Interface mutations in a minibinder against a Microbispora AMP-binding enzyme

The site on this AMP-binding enzyme from Microbispora posed a mixed chemical problem: a patch of leucines and valine lay beside exposed backbone and interspersed acidic and basic side chains. A binder had to cover the nonpolar surface while accommodating both signs of charge. All structures and outcomes described here came from computation, and none was checked by experiment.

Target sequence: MRGQPGGAGSPGPCGGSRFPEIADSLVIDTGQLGREGRLLLFVTLAEGAELSGELVSRLRTALRTELSPRHVPDEIHVVPGIPRTLSGKKLEVPVRKILLGTPVEKAANPDAMANPEVLAHFTPQQ

Starting binder sequence: EEELERIVEEMEELIRLAKKVKDPLLKEIAFANMKRFARRYFGGSEEILDQDDDDEEYYRSLLEYFRRLRERYRELLERERRRQ

Predicted starting complex, target first:
Amino acid sequence: MRGQPGGAGSPGPCGGSRFPEIADSLVIDTGQLGREGRLLLFVTLAEGAELSGELVSRLRTALRTELSPRHVPDEIHVVPGIPRTLSGKKLEVPVRKILLGTPVEKAANPDAMANPEVLAHFTPQQ
Amino acid sequence: EEELERIVEEMEELIRLAKKVKDPLLKEIAFANMKRFARRYFGGSEEILDQDDDDEEYYRSLLEYFRRLRERYRELLERERRRQ
Repeated sequence: MRGQPGGAGSPGPCGGSRFPEIADSLVIDTGQLGREGRLLLFVTLAEGAELSGELVSRLRTALRTELSPRHVPDEIHVVPGIPRTLSGKKLEVPVRKILLGTPVEKAANPDAMANPEVLAHFTPQQ
Repeated sequence: EEELERIVEEMEELIRLAKKVKDPLLKEIAFANMKRFARRYFGGSEEILDQDDDDEEYYRSLLEYFRRLRERYRELLERERRRQ
């Protein structure tokens, strides 16, 4: 044989994801001109998973080593869902506005969302 | 001049890291940090920073926008060095 092992074993849970415990995610920066913001990571958890210390440590280590210490989120929050449009796009800008103090009813149109009820879990930052 | 050099170097590093990562979560965080940097130094006035988009075309456009900002800072740095 040429020394190349045959095809991969079972495909495993990591077909493109290194963090299978995390089912969905949204990263928000709260920065403004002249003011460095915070990086906030919002995650939903896969069935039966928790945001364990082991998971957080593994995520932070990957960020420090493959990116930089500045890429480690300042906060990690577990939420029941990530706000998305009916077509499946993440509502990044509306969530950022809510976190910065825009009233929910002005930041997002619930009729255009797949999961409008999840917006209640995003609250303004101090 | 020292501040301009640090800013250019940081932008170069952010670009390099954002192009390197493959994992979807790490990539999302890398680009969010690029947006944070741009907002701090240029504000949120560019439409590209406020788009509700997370596909490859959006990431490519954001990377191009960030590269243009870096080149602007390089020009300022070169001008300041000639004025010394």

The 84-residue binder met the site mainly through helix 2, with support from helix 1 and the loops on either side of helix 2. Every mutation below was in the binder, and each round was compared with the parent sequence, the best design up to that point.

Round 1. E1G/D23H/N33T gave higher predicted affinity and became the parent sequence. In the loop before helix 2, H23 kept the aspartate's contacts with target R18 and F19, added packing against G15, and moved its hydrogen bond from the R18 backbone to that of G15. On helix 2, T33 still lay against target H71 but gave up the hydrogen bond to it and the contact with L39. Position 1 stayed off the interface. The histidine ring may have fitted the target loop better, although no mutation was tested alone.

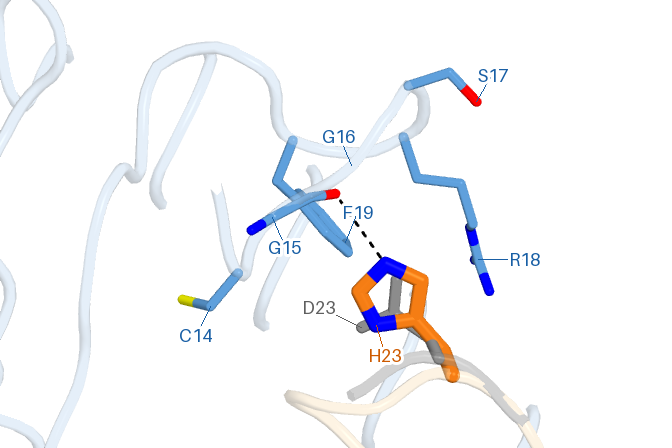
D23H beside target G15, R18 and F19, with the old side chain in gray, the new one in orange and target residues in blue. Throughout, dashed lines are the polar contacts of just the one model drawn; the text goes by what most predictions agree on, which may be fewer bonds.

Round 2. E10Y/P24Y/R39F was predicted to be damaging. On helix 1, Y10 still rested against target R70 but could not form the glutamate's salt bridge. On helix 2, F39 kept the backbone hydrogen bond to target L33 and contact with R96 while losing the salt bridge to D29. Position 24 only grazed target C14 in either form. Replacing charged partners with aromatic rings was the likely cost.

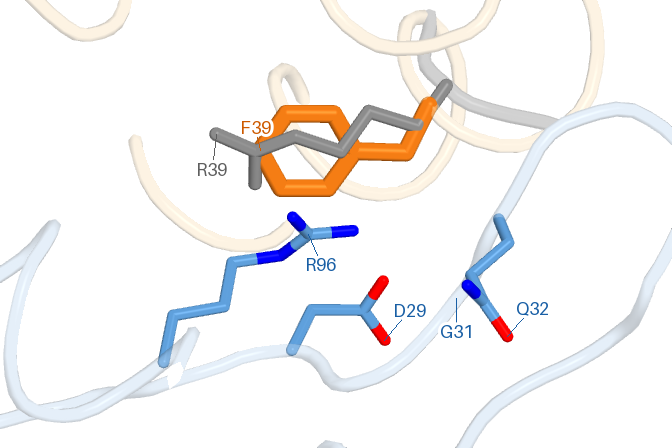
R39F with target D29, G31, Q32 and R96.

Round 3. L26I/A30M/R40Q left predicted affinity essentially unchanged, and the parent sequence was kept. Along helix 2, I26 held target L63 and exchanged E66 for L67, while M30 reached H71 as well as L67. Q40 lost the salt bridge to target E36 but retained the backbone hydrogen bond to G34. It also removed a positive charge near target R70, which may have offset that loss.

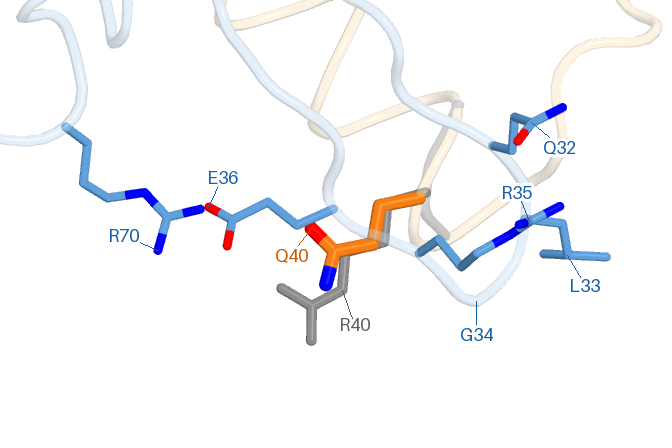
R40Q among target G34, R35, E36 and R70.

Round 4. L17E/V21I/R40A came out level with the parent sequence in the prediction. On helix 1, E17 stayed against target L67 and added hydrogen bonds to S68 and H71 and a salt bridge to R70. Loop residue I21 preserved the L67 contact, and A40 kept the bond to target G34 without the E36 salt bridge. The new polar contacts brought no net gain, perhaps because partly burying a carboxylate is costly.

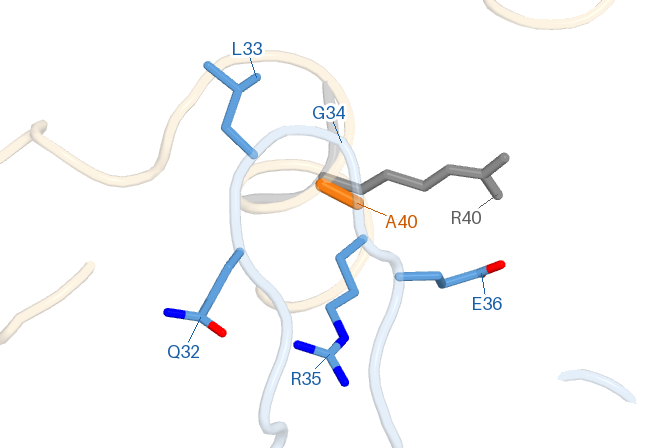
R40A next to target G34, R35 and E36.

Round 5. K35A/R36K/D50E was expected to be a weaker binder. On helix 2, A35 lost the salt bridge to target E92. K36 paired with target E36, giving up the arginine's salt bridge to D74 and hydrogen bond to the R70 backbone. Loop residue E50 settled against target V93, but this evidently did not compensate. Either helix mutation could have been responsible.

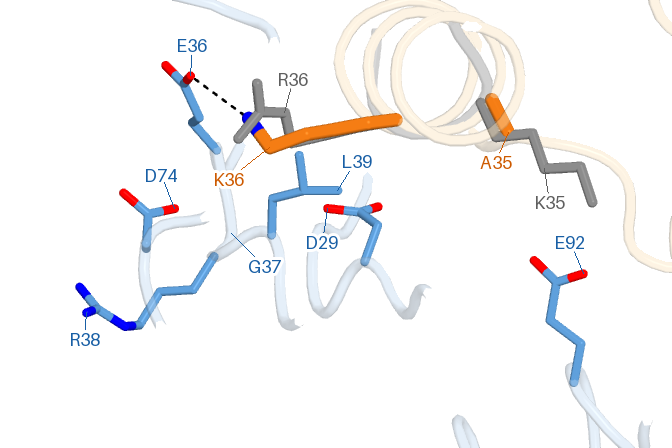
R36K and K35A with target D29, E36, D74 and E92.

Round 6. A32G/R36K/R40A was predicted to be tolerated, without improvement. On helix 2, G32 only brushed target V27, which the alanine methyl had covered. K36 again traded target D74 for E36, the partner vacated by R40A, and lay along D29, R38 and L39. Lysine was thus acceptable in this setting, which pointed tentatively to K35A as the liability in round 5.

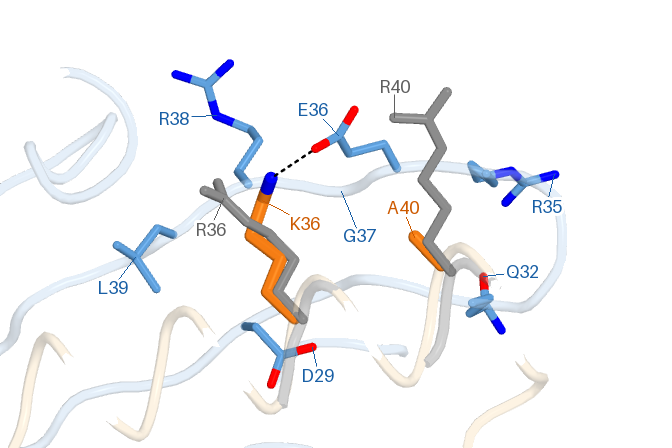
R36K and R40A near target D29, E36, R38 and L39.

Round 7. With E10Y/V21L/D54Y, predicted affinity was much lower. Y10 lost the salt bridge to target R70 and now made only marginal contact with it. In the loop after helix 2, Y54 lost the aspartate's salt bridge to target K90. L21 remained on target L67, although binder A30 came away from it. Removing acidic anchors at separate parts of the interface could explain the size of the drop.

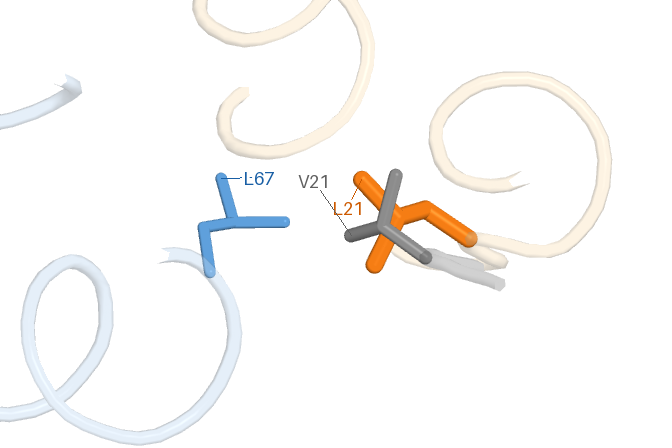
V21L beside target L67.

Round 8. E28Q/D54E/E56Q made no clear difference to predicted affinity. On helix 2, Q28 kept the hydrogen bond to target S25 and replaced the K90 salt bridge with a hydrogen bond, though it lost hold of V27. E54 preserved its own salt bridge to target K90, while Q56 on helix 3 made no stable contact. These conservative changes probably left K90 adequately partnered.

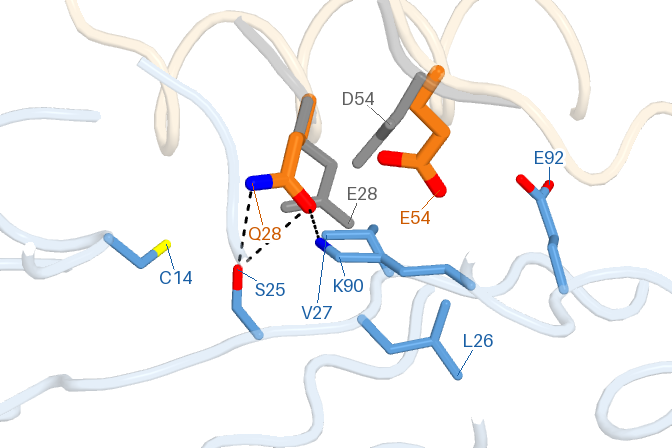
E28Q and D54E with target S25, V27, K90 and E92.

Round 9. L25A/E28M/D52L came out behind in the prediction. M28 lay against target S25 and V27 but could supply neither the glutamate's hydrogen bonds nor its K90 salt bridge. Loop residue D52 had hydrogen-bonded to the backbone of target E92 and V93, whereas L52 made no lasting contact. On helix 2, A25 shed most of the leucine's light contacts, and nearby H23 left target R18 and F19. Nonpolar side chains at 28 and 52 appeared poorly matched to these polar partners.

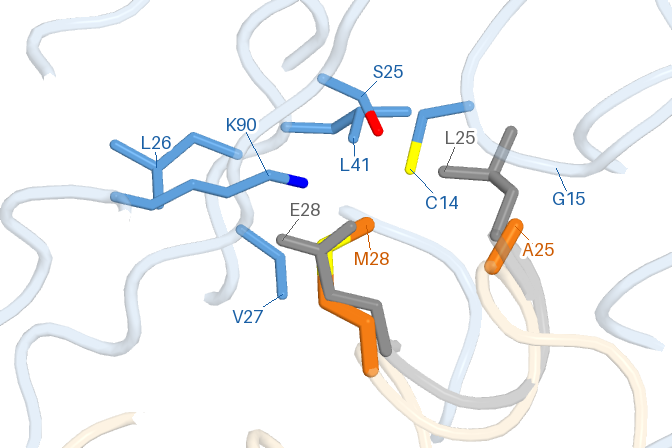
E28M and L25A near target C14, S25, V27 and K90.

Round 10. D55S/R67E/R79E was predicted to be advantageous and was carried forward as the parent sequence. Neither loop position 55 nor helix 3 positions 67 and 79 made stable target contacts, before or after. Binder R36 shifted its packing from target G37 to E36, but the contacts did not explain the gain. An effect on the binder's fold or overall charge was possible.

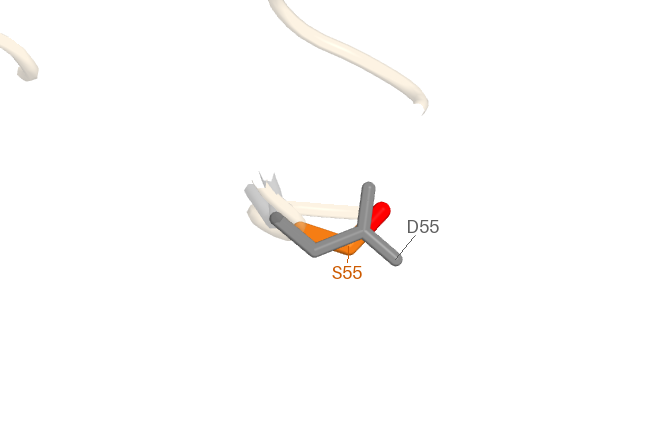
D55S, with no target residue close enough to be drawn.

Round 11. A32G/K35A/R40A lowered predicted affinity. G32 loosened the contact with target V27, A35 lost the salt bridge to E92, and A40 lost the one to E36. Since A32G and R40A had been tolerated together in round 6, albeit alongside R36K, suspicion again fell on K35A.

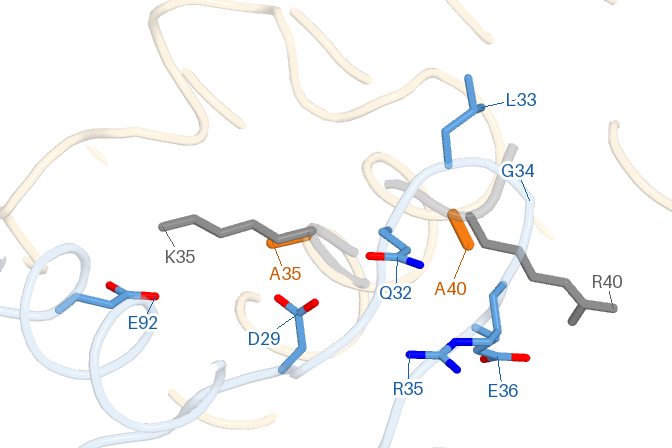
R40A and K35A with target D29, G34, E36 and E92.

Round 12. For K22E/A32G/R40A, predicted affinity matched that of the parent sequence. Loop position 22 stayed clear of the target, and G32 and A40 behaved much as in round 11. With K35 present, the same pair carried no net penalty, strengthening the inference that its salt bridge to target E92 mattered.

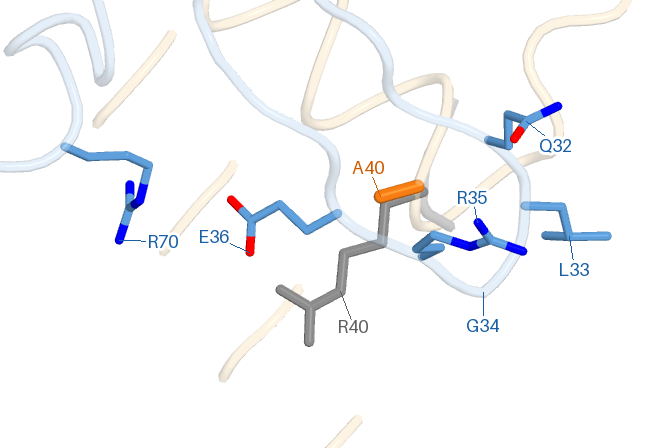
R40A beside target G34, R35, E36 and R70.

Round 13. R36K/R40A/G43P came out neither ahead nor behind in the prediction. K36 kept a salt bridge to target E36 but lost D74 and the R70 backbone, while A40 retained its bond to G34. Just past helix 2, P43 rested on target L33, which glycine had only skimmed. As in round 6, lysine may have sufficed because it still paired with E36 once R40 was gone.

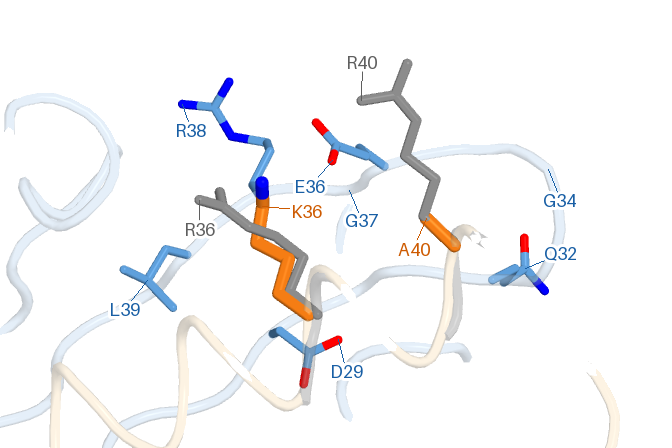
R36K and R40A among target D29, G34, E36 and L39.

Round 14. K22E/K27L/G43P was predicted to be neutral, so the parent sequence stood. Neither E22 nor L27 on helix 2 engaged the target. The P43 ring again covered target L33, but this small nonpolar contact seemed to add little.

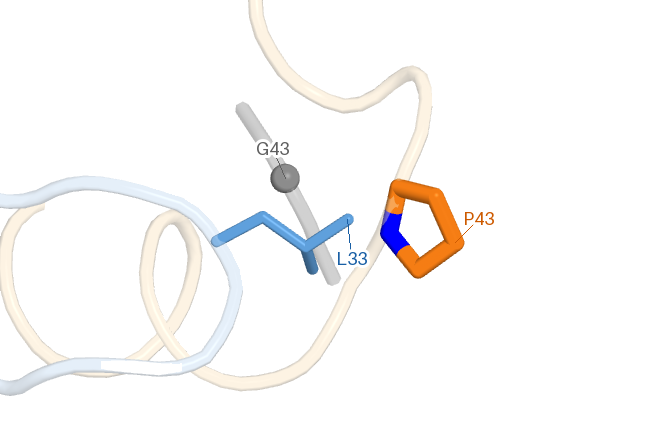
G43P next to target L33.

Round 15. A weaker binder was expected from I29F/R39N/Y41V, all on helix 2. F29 extended the isoleucine's contacts with target V27, L63 and H71 to L39, L41 and P73, whereas N39 kept only the backbone bond to L33. Position 41 remained peripheral. As in round 2, losing the salt bridge to target D29 was a plausible cause, though the larger ring may also have displaced the helix, since binder R36 lost its bond to the target R70 backbone.

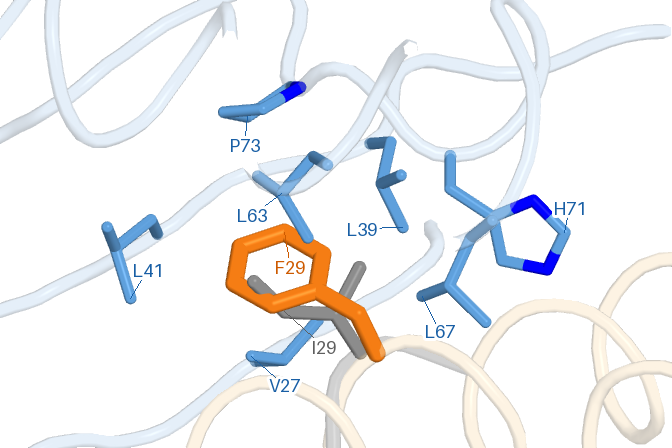
I29F surrounded by target V27, L39, L41, L63, H71 and P73.

Round 16. A32F/R36K/D52Q fell behind the parent sequence in the prediction. F32 spread from target V27 to I28, D29, L39 and E92, but binder E28 lost its hydrogen bond to the V27 backbone and I29 lost contact with that residue, suggesting crowding. K36 paired with target D29 in place of E36 and D74. Q52 touched target K90 and E92 but lacked the aspartate's hydrogen bonds to the backbone, echoing the loss in round 9.

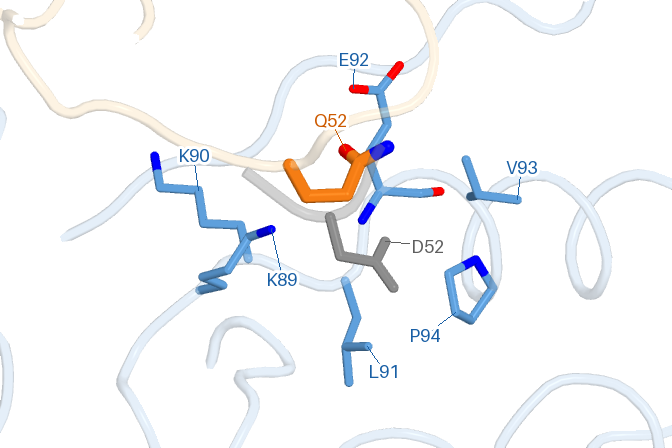
D52Q alongside target K90, L91, E92 and V93.

The best design overall came from round 10 and combined E1G/D23H/N33T with D55S/R67E/R79E. It came out ahead of the starting binder in the prediction, with a confidently modelled interface.

Final binder sequence: GEELERIVEEMEELIRLAKKVKHPLLKEIAFATMKRFARRYFGGSEEILDQDDDSEEYYRSLLEYFERLRERYRELLEEERRRQ

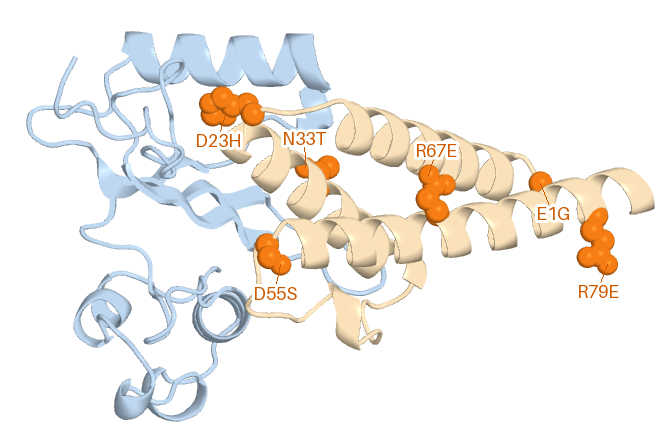
The final complex, with the target in pale blue, the binder in pale orange and side chains that differ from the start as orange spheres.

Because mutations came in groups, preferences at single positions remained inferences. The predictions favored aliphatic side chains at binder positions 21, 26, 29 and 30 over target V27, L63 and L67, a small residue at 32, and H23 with T33 against the target's G15–F19 loop and H71, respectively. Around this core they favored complementary charges: binder K35 for target E92, R39 for D29, a basic residue at 36 for E36 or D74, and E10 for R70. They also favored a hydrogen-bonding side chain at 28 for target S25 and K90, an acid at 54 near K90, and aspartate at 52 for the E92–V93 backbone. Position 40, which bonded through its backbone, accepted glutamine or alanine. The changes to avoid, by these predictions, were trading the polar anchors for nonpolar or aromatic groups and placing bulky rings at 29 or 32, where broader contact came with no predicted gain.